Mutations in a minibinder against a CheW-like domain-containing protein

The target was a CheW-like domain-containing protein from the TACK group.

Target sequence: MPASERQIVTFYIGNVLCGIDVHQVREVVLFRNCMKLPKAPSFIEGLMNLRGQVVLVINLAELLELHNGENISKKRETKMKNIIIVDTPGLHIGFLVDQVVGVVRVPSSDIEKAPFTSQGIITGILKLNESLIMVMDAERIIDMIKESVGEVQLSAPKA

Starting binder sequence: NKLIREALRIFREIKDLVQNGDEAKAEELMEEAYEKLEEFAEETGEDPDAVYVRALFKGLSPDEIYEALEEEEEQ

A model of the two together, with the target as the first chain:
């Protein structure tokens, strides 16, 4: 059975080191600014024009706050933040994070499966150089956003 | 529902304005979109934040998805 390798984009949210599989990432860009969406939930950072495509920017720290409770406002130095553009076929989504560190390449066996998460967005834990990296699934993050909203009358596709 | 369709149309206009760099006009339209979503949430008893996020995701979707919805409406 061939062993698989995974490539993980690593990044900080506050003091927490996180990772997302490279296959889910289209690109990483510097956060400049975005158009704020007044009255949107706090985890919606705003809209950004990236080379003619409108990207919905999600503030990952705000989105995840309800589960960890940690406010990362103590970081504050906003102009160094990054946006991870998610590779999805639909809506263009970007995750605002505090800093992308880089990409690590590890055997899949080095990623210990996360035994319990109430929401399933953390798929594993990777220990690297005395650091723990919480490996997440971008599609599940998007699903968590969708699950926190009720179903707005999606019309049935049949007549 | 008419309120949701009007809000989605506004979000599509906002998308176009942001693409063209006219953020001031896009910001003006956000209040109109929010008012319709808030009214819809009140009428249906849904959480306004949930309604907002749903409408935003749908309104910002690629044009081909939106056009499929219009074809259904036209019969």
């Amino acid at each position: 059975m061939p062993a698989s390798e995974r490539q993980i984009v690593t990044f900080y949210i506050g003091n927490v080191l996180c990772g997302i599989d490279v296959h889910q990432v289209r690109e990483v860009v510097l956060f400049r600014n975005c158009m704020k969406l007044p009255k949107a939930p706090s985890f919606i950072e705003g809209l950004m024009n990236l080379r003619g495509q409108v990207v919905l920017v999600i503030n990952l720290a705000e989105l995840l706050e309800l589960h960890n409770g940690e406010n990362i406002s103590k970081k504050r130095e906003t102009k160094m933040k990054n946006i991870i553009i998610v590779d999805t076929p639909g809506l263009h989504i970007g995750f605002l994070v505090d800093q992308v560190v880089g990409v690590v390449r590890v055997p899949s066996s080095d990623i210990e499966k996360a035994p319990f998460t109430s929401q399933g967005i953390i798929t594993g834990i990777l220990k690297l150089n005395e650091s723990l990296i919480m490996v997440m699934d971008a599609e599940r993050i998007i699903d968590m956003i969708k699950e926190s909203v009720g179903e707005v009358q999606l019309s049935a596709p049949k007549a | 529902n008419k309120l949701i369709r009007e809000a989605l149309r506004i979000f599509r206009e906002i998308k176009d304005l942001v693409q063209n760099g006219d953020e001031a006009k896009a910001e003006e339209l956000m209040e109109e979109a929010y008012e319709k979503l808030e009214e819809f949430a009140e009428e249906t008893g849904e959480d306004p934040d949930a309604v907002y996020v749903r409408a935003l995701f749908k309104g910002l979707s690629p044009d081909e998805i939106y056009e499929a919805l219009e074809e259904e409406e036209e019969q």

All structures and binding effects were predicted rather than measured, and they may be mistaken.

Trial 1. Y34F+L56T changed binder Y34, which lay against target K39, and L56 in helix 3, which touched target L37, I44 and L56. The variant ranked far lower than its parent, the starting design, and no reliable complex was predicted. Short, polar threonine probably suited that hydrophobic patch poorly, although Y34F may have contributed.

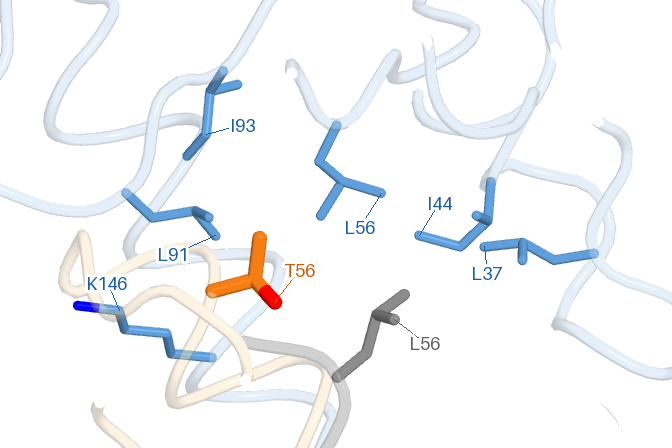
L56T laid onto the parent's pose near target L37, I44 and L56, with the old side chain gray, the new one orange and target residues blue. Here and below, any dashes link polar atoms that lie close in one sampled model; the description keeps to bonds found in a majority of the models.

Trial 2. L56S+F57Y altered the same leucine and its neighbor F57, which contacted target L56, L91, I93, I145 and K146. The pair underperformed severely in silico and gave no trustworthy binding pose. Both mutations brought a hydroxyl to a largely nonpolar surface, where burial without a hydrogen-bond partner is likely costly.

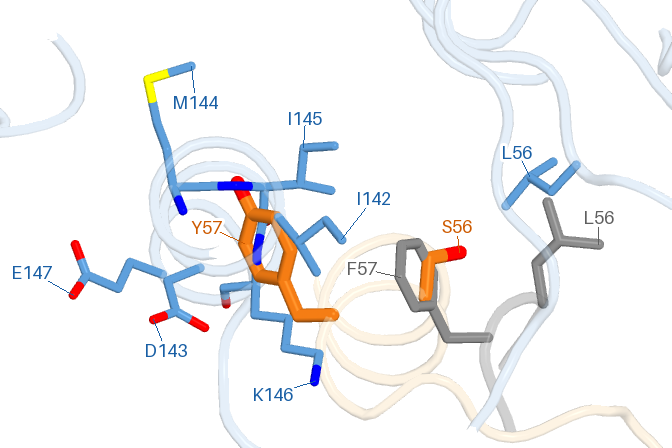
L56S+F57Y laid onto the parent's pose near target L56, I145 and K146.

Trial 3. V53M+F57M+E72T replaced F57 along with V53, which touched target P41, F43 and V149, and E72, which had no lasting target contact. This design ranked lower. M53 additionally reached target I44, but M57 kept only target L91 and K146, suggesting that a flexible chain covered the site less well than a ring.

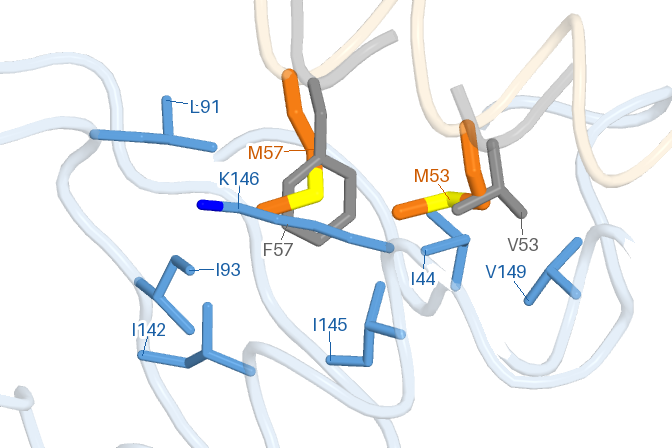
V53M and F57M with target I44, L91, K146 and V149.

Trial 4. L3K+F57I combined a helix 1 position that made no regular contact with another substitution of the phenylalanine. The ranking fell far below the parent's, with no dependable pose. Isoleucine is hydrophobic but may have lacked the ring's reach; L3K could also have disturbed the binder's fold.

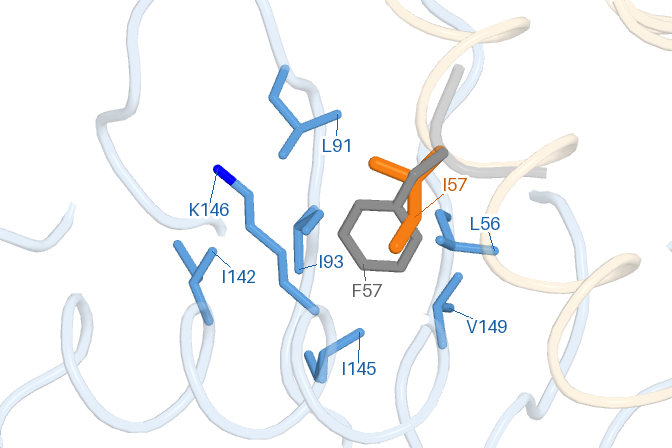
F57I with target L56, L91, I93 and I145.

Trial 5. E31L+D49E+F57Q changed E31, which formed a salt bridge with target K39, D49, which rested against target P41, and F57. The variant underperformed in silico. L31 only grazed target P38, E49 stayed on target P41, and Q57 retained just target L91. The lost salt bridge and aromatic packing were both plausible causes.

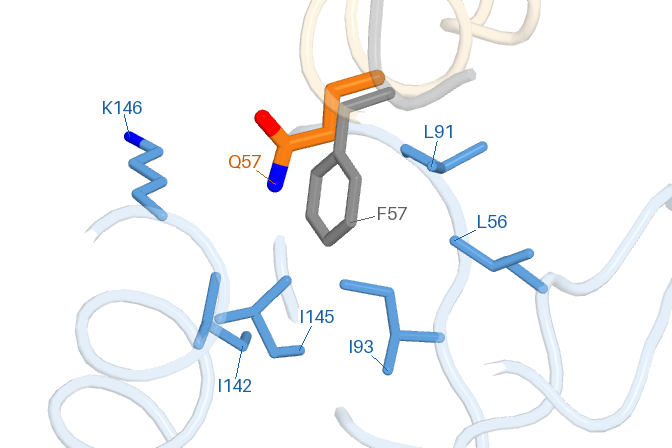
F57Q with target L56, L91, I93 and I145.

Trial 6. E27I+E72D mutated E27 in helix 2, which lay against target M35, and the noncontacting E72 in helix 4. The design ranked higher and became the parent. I27 still touched target M35, D72 made no steady contact, and binder F57 gained target I142. A nonpolar side chain probably suited the methionine better than a carboxylate, though E27I was not tested alone.

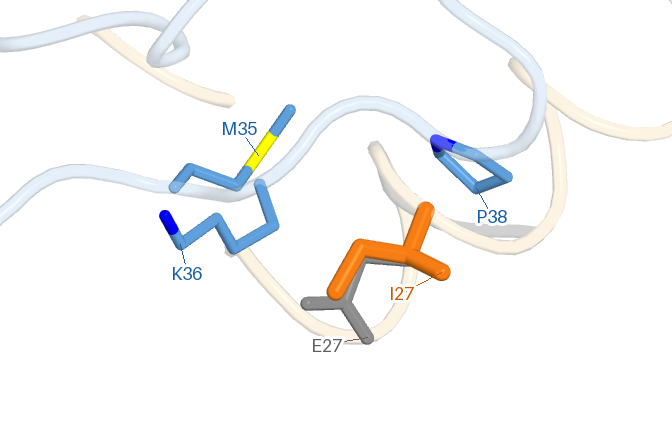
E27I with target M35, K36 and P38.

Trial 7. E31Y+V53A+L69V replaced E31, now against target P38, V53, now against target F43 and V149, and L69, which had no stable target contact. The result ranked far lower. Y31 kept target P38, but A53 lost target F43, and binder F57 lost target I93 and I142. Alanine may have left a gap that loosened the seating of helix 3.

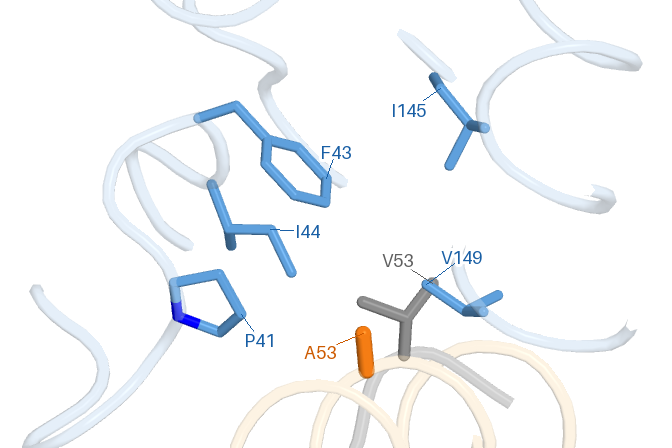
V53A with target P41, F43 and V149.

Trial 8. Q19E+M30Y+R54A changed Q19, which touched target V54 and made a backbone hydrogen bond to target N49; M30, which contacted target L37 and P38; and R54, which had no persistent contact in this parent. The variant outperformed the parent in silico and replaced it.

E19 kept the earlier contacts, added packing with target G52 and Q53, and hydrogen-bonded to the target V54 backbone. Y30 kept its partners and bonded to the target P38 backbone, an interaction that binder Y52 lost. A54 touched target L154, as did binder I4. Either new hydrogen bond, or the room left by arginine, could have helped.

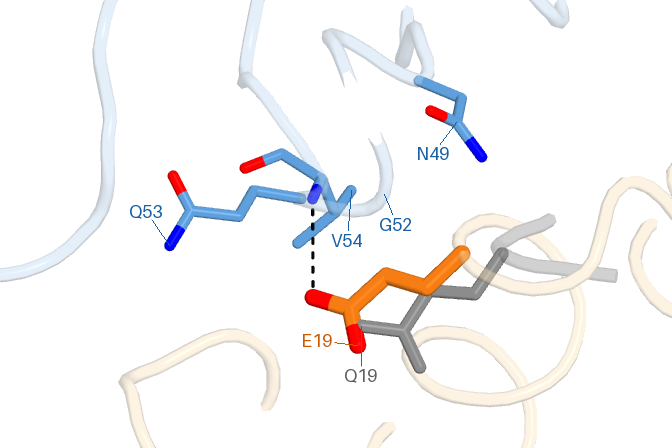
Q19E with target N49, G52, Q53 and V54.

Trial 9. D49W+L60A+Q75T altered binder residues that touched target P41, L47 and P157, respectively. This combination ranked far lower, and its placement on the target was uncertain. Tryptophan may have crowded the target's proline, while alanine removed hydrophobic surface from the end of helix 3.

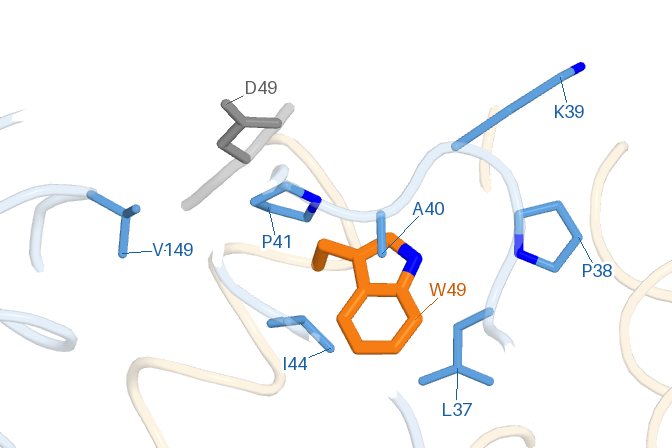
D49W laid onto the parent's pose near target K39, A40 and P41.

Trial 10. F40Y+L56Y mutated F40, which only brushed target L154, and binder L56, then against target L37 and L56. The variant underperformed by a wide margin in silico, without a credible pose. Together with the threonine and serine variants, this suggested a site suited to a medium-sized nonpolar residue, though each had a companion mutation.

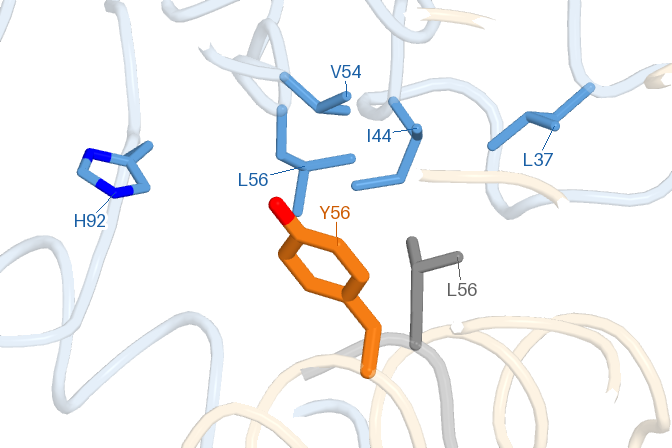
L56Y with target L37, I44 and L56.

Trial 11. E23M+E46G replaced E23, beside target M35, and the loop residue E46, which touched target V152. The design ranked lower. M23 kept its contact, whereas G46 had no consistent one. That loss, or a more flexible loop, may have been responsible; adding nonpolar surface near target M35 was not enough here.

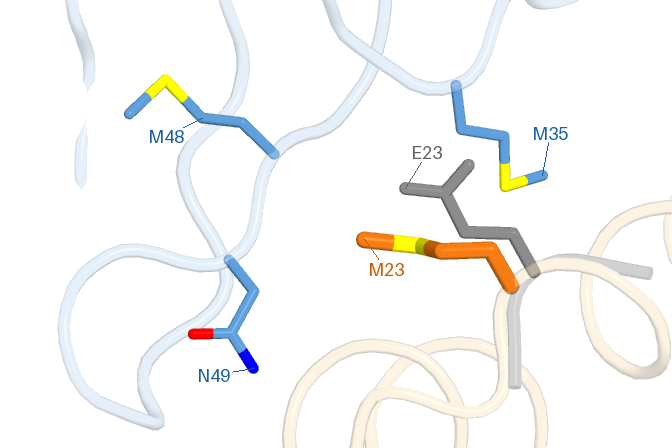
E23M with target M35, M48 and N49.

Trial 12. K15G+E19M changed K15, which lay against target V54, and E19, which hydrogen-bonded to that residue's backbone. The pair ranked far below the parent. G15 scarcely reached the valine. M19 preserved the packing and the backbone bond to target N49 but lost the bond to target V54, probably because it lacked a suitable polar group. Glycine may also have destabilized helix 1.

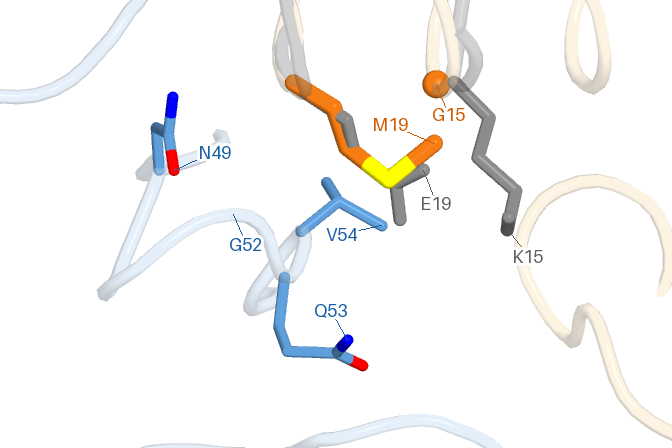
K15G+E19M with target N49, G52, Q53 and V54.

Trial 13. V53L+F57L placed leucines at V53, then touching only target V149, and F57, which spanned target L56, L91, I93, I145 and K146. The variant underperformed in silico. L53 added target F43 and I145, but L57 kept only target K146. As with methionine, broader contact at binder position 53 apparently could not offset losing the ring.

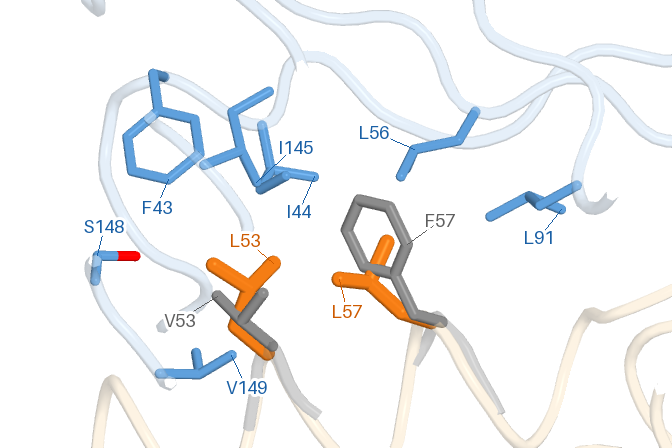
V53L+F57L with target F43, L91, I145 and V149.

Trial 14. I4V+A26G trimmed I4, which touched target L154, and A26, which touched target M35. These small changes ranked far lower. V4 kept its contact and G26 retained a marginal one. The contacts hardly explained so large a drop, though glycine may have weakened helix 2.

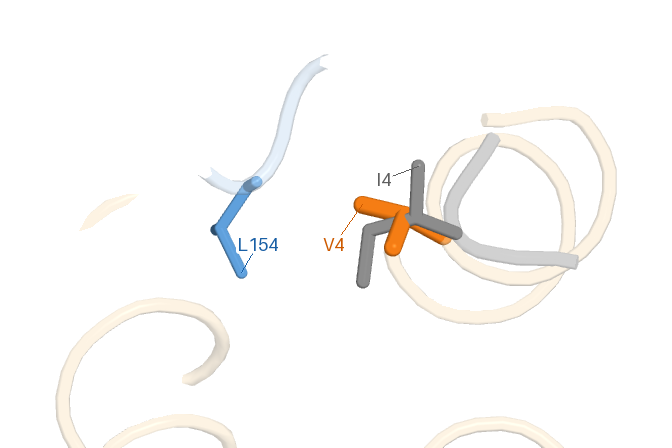
I4V with target L154.

Trial 15. N1F+K15W+A55I enlarged N1, in faint contact with target A156 and K158; K15, against target V54; and A55, at the edge of target L154. The design underperformed greatly in silico. F1, W15 and I55 contacted target A156, V54 and L154, respectively, but binder E19 lost its packing with target G52 and Q53 and its bond to the target V54 backbone. The nearby tryptophan may have displaced it.

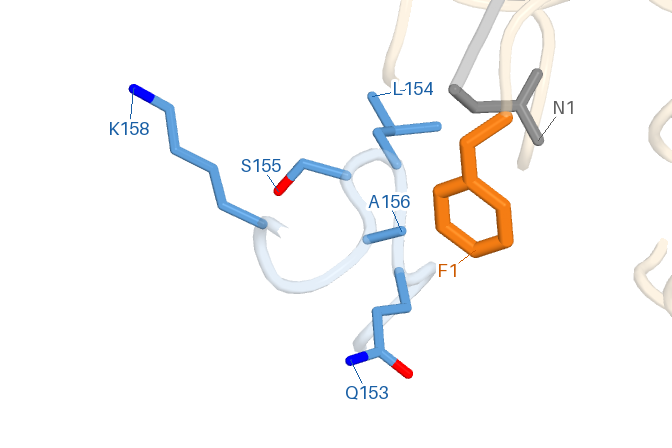
N1F with target L154, A156 and K158.

Trial 16. V53I+S61Q changed V53, against target V149, and the loop residue S61, which just grazed target L91. The variant ranked higher and was carried forward. I53 contacted target P41, F43 and V149, and Q61 hydrogen-bonded to the target L91 backbone. Binder L56 regained target I44, and binder L60 gained target L91. With F57 intact, fuller packing and the new bond may both have helped.

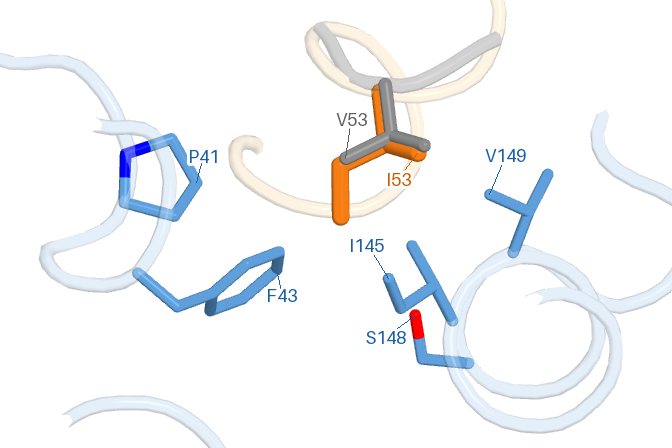
V53I with target P41, F43 and V149.

The best design came from trial 16 and carried Q19E+E27I+M30Y+V53I+R54A+S61Q+E72D. It ranked far higher than the starting design, and its interface was predicted with confidence.

Final binder sequence: NKLIREALRIFREIKDLVENGDEAKAIELYEEAYEKLEEFAEETGEDPDAVYIAALFKGLQPDEIYEALEEDEEQ

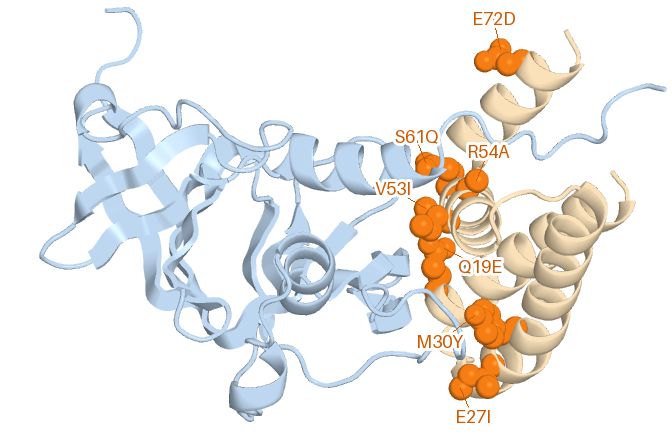
The final complex, with the target pale blue, the binder pale orange and side chains that differ from the start as orange spheres.

Because mutations were always combined, preferences at single positions remained inferences. The predictions favored a hydrophobic face on binder helix 3: isoleucine at 53 against target P41, F43 and V149; leucine at 56 against target L37, I44 and L56; and phenylalanine at 57 against target L56, L91, I93 and I145. Binder A54 and L60 extended this face toward target L154 and L47, and I27 on helix 2 covered target M35.

Around that core, the predictions favored side chains able to hydrogen-bond to the target's backbone: binder E19 to target V54, Y30 to target P38 and Q61 to target L91. They disfavored designs that replaced binder F57, put small polar residues or tyrosine at 56, shrank 53 to alanine, introduced tryptophan at 15 or 49, or placed glycine at helical positions 15 and 26.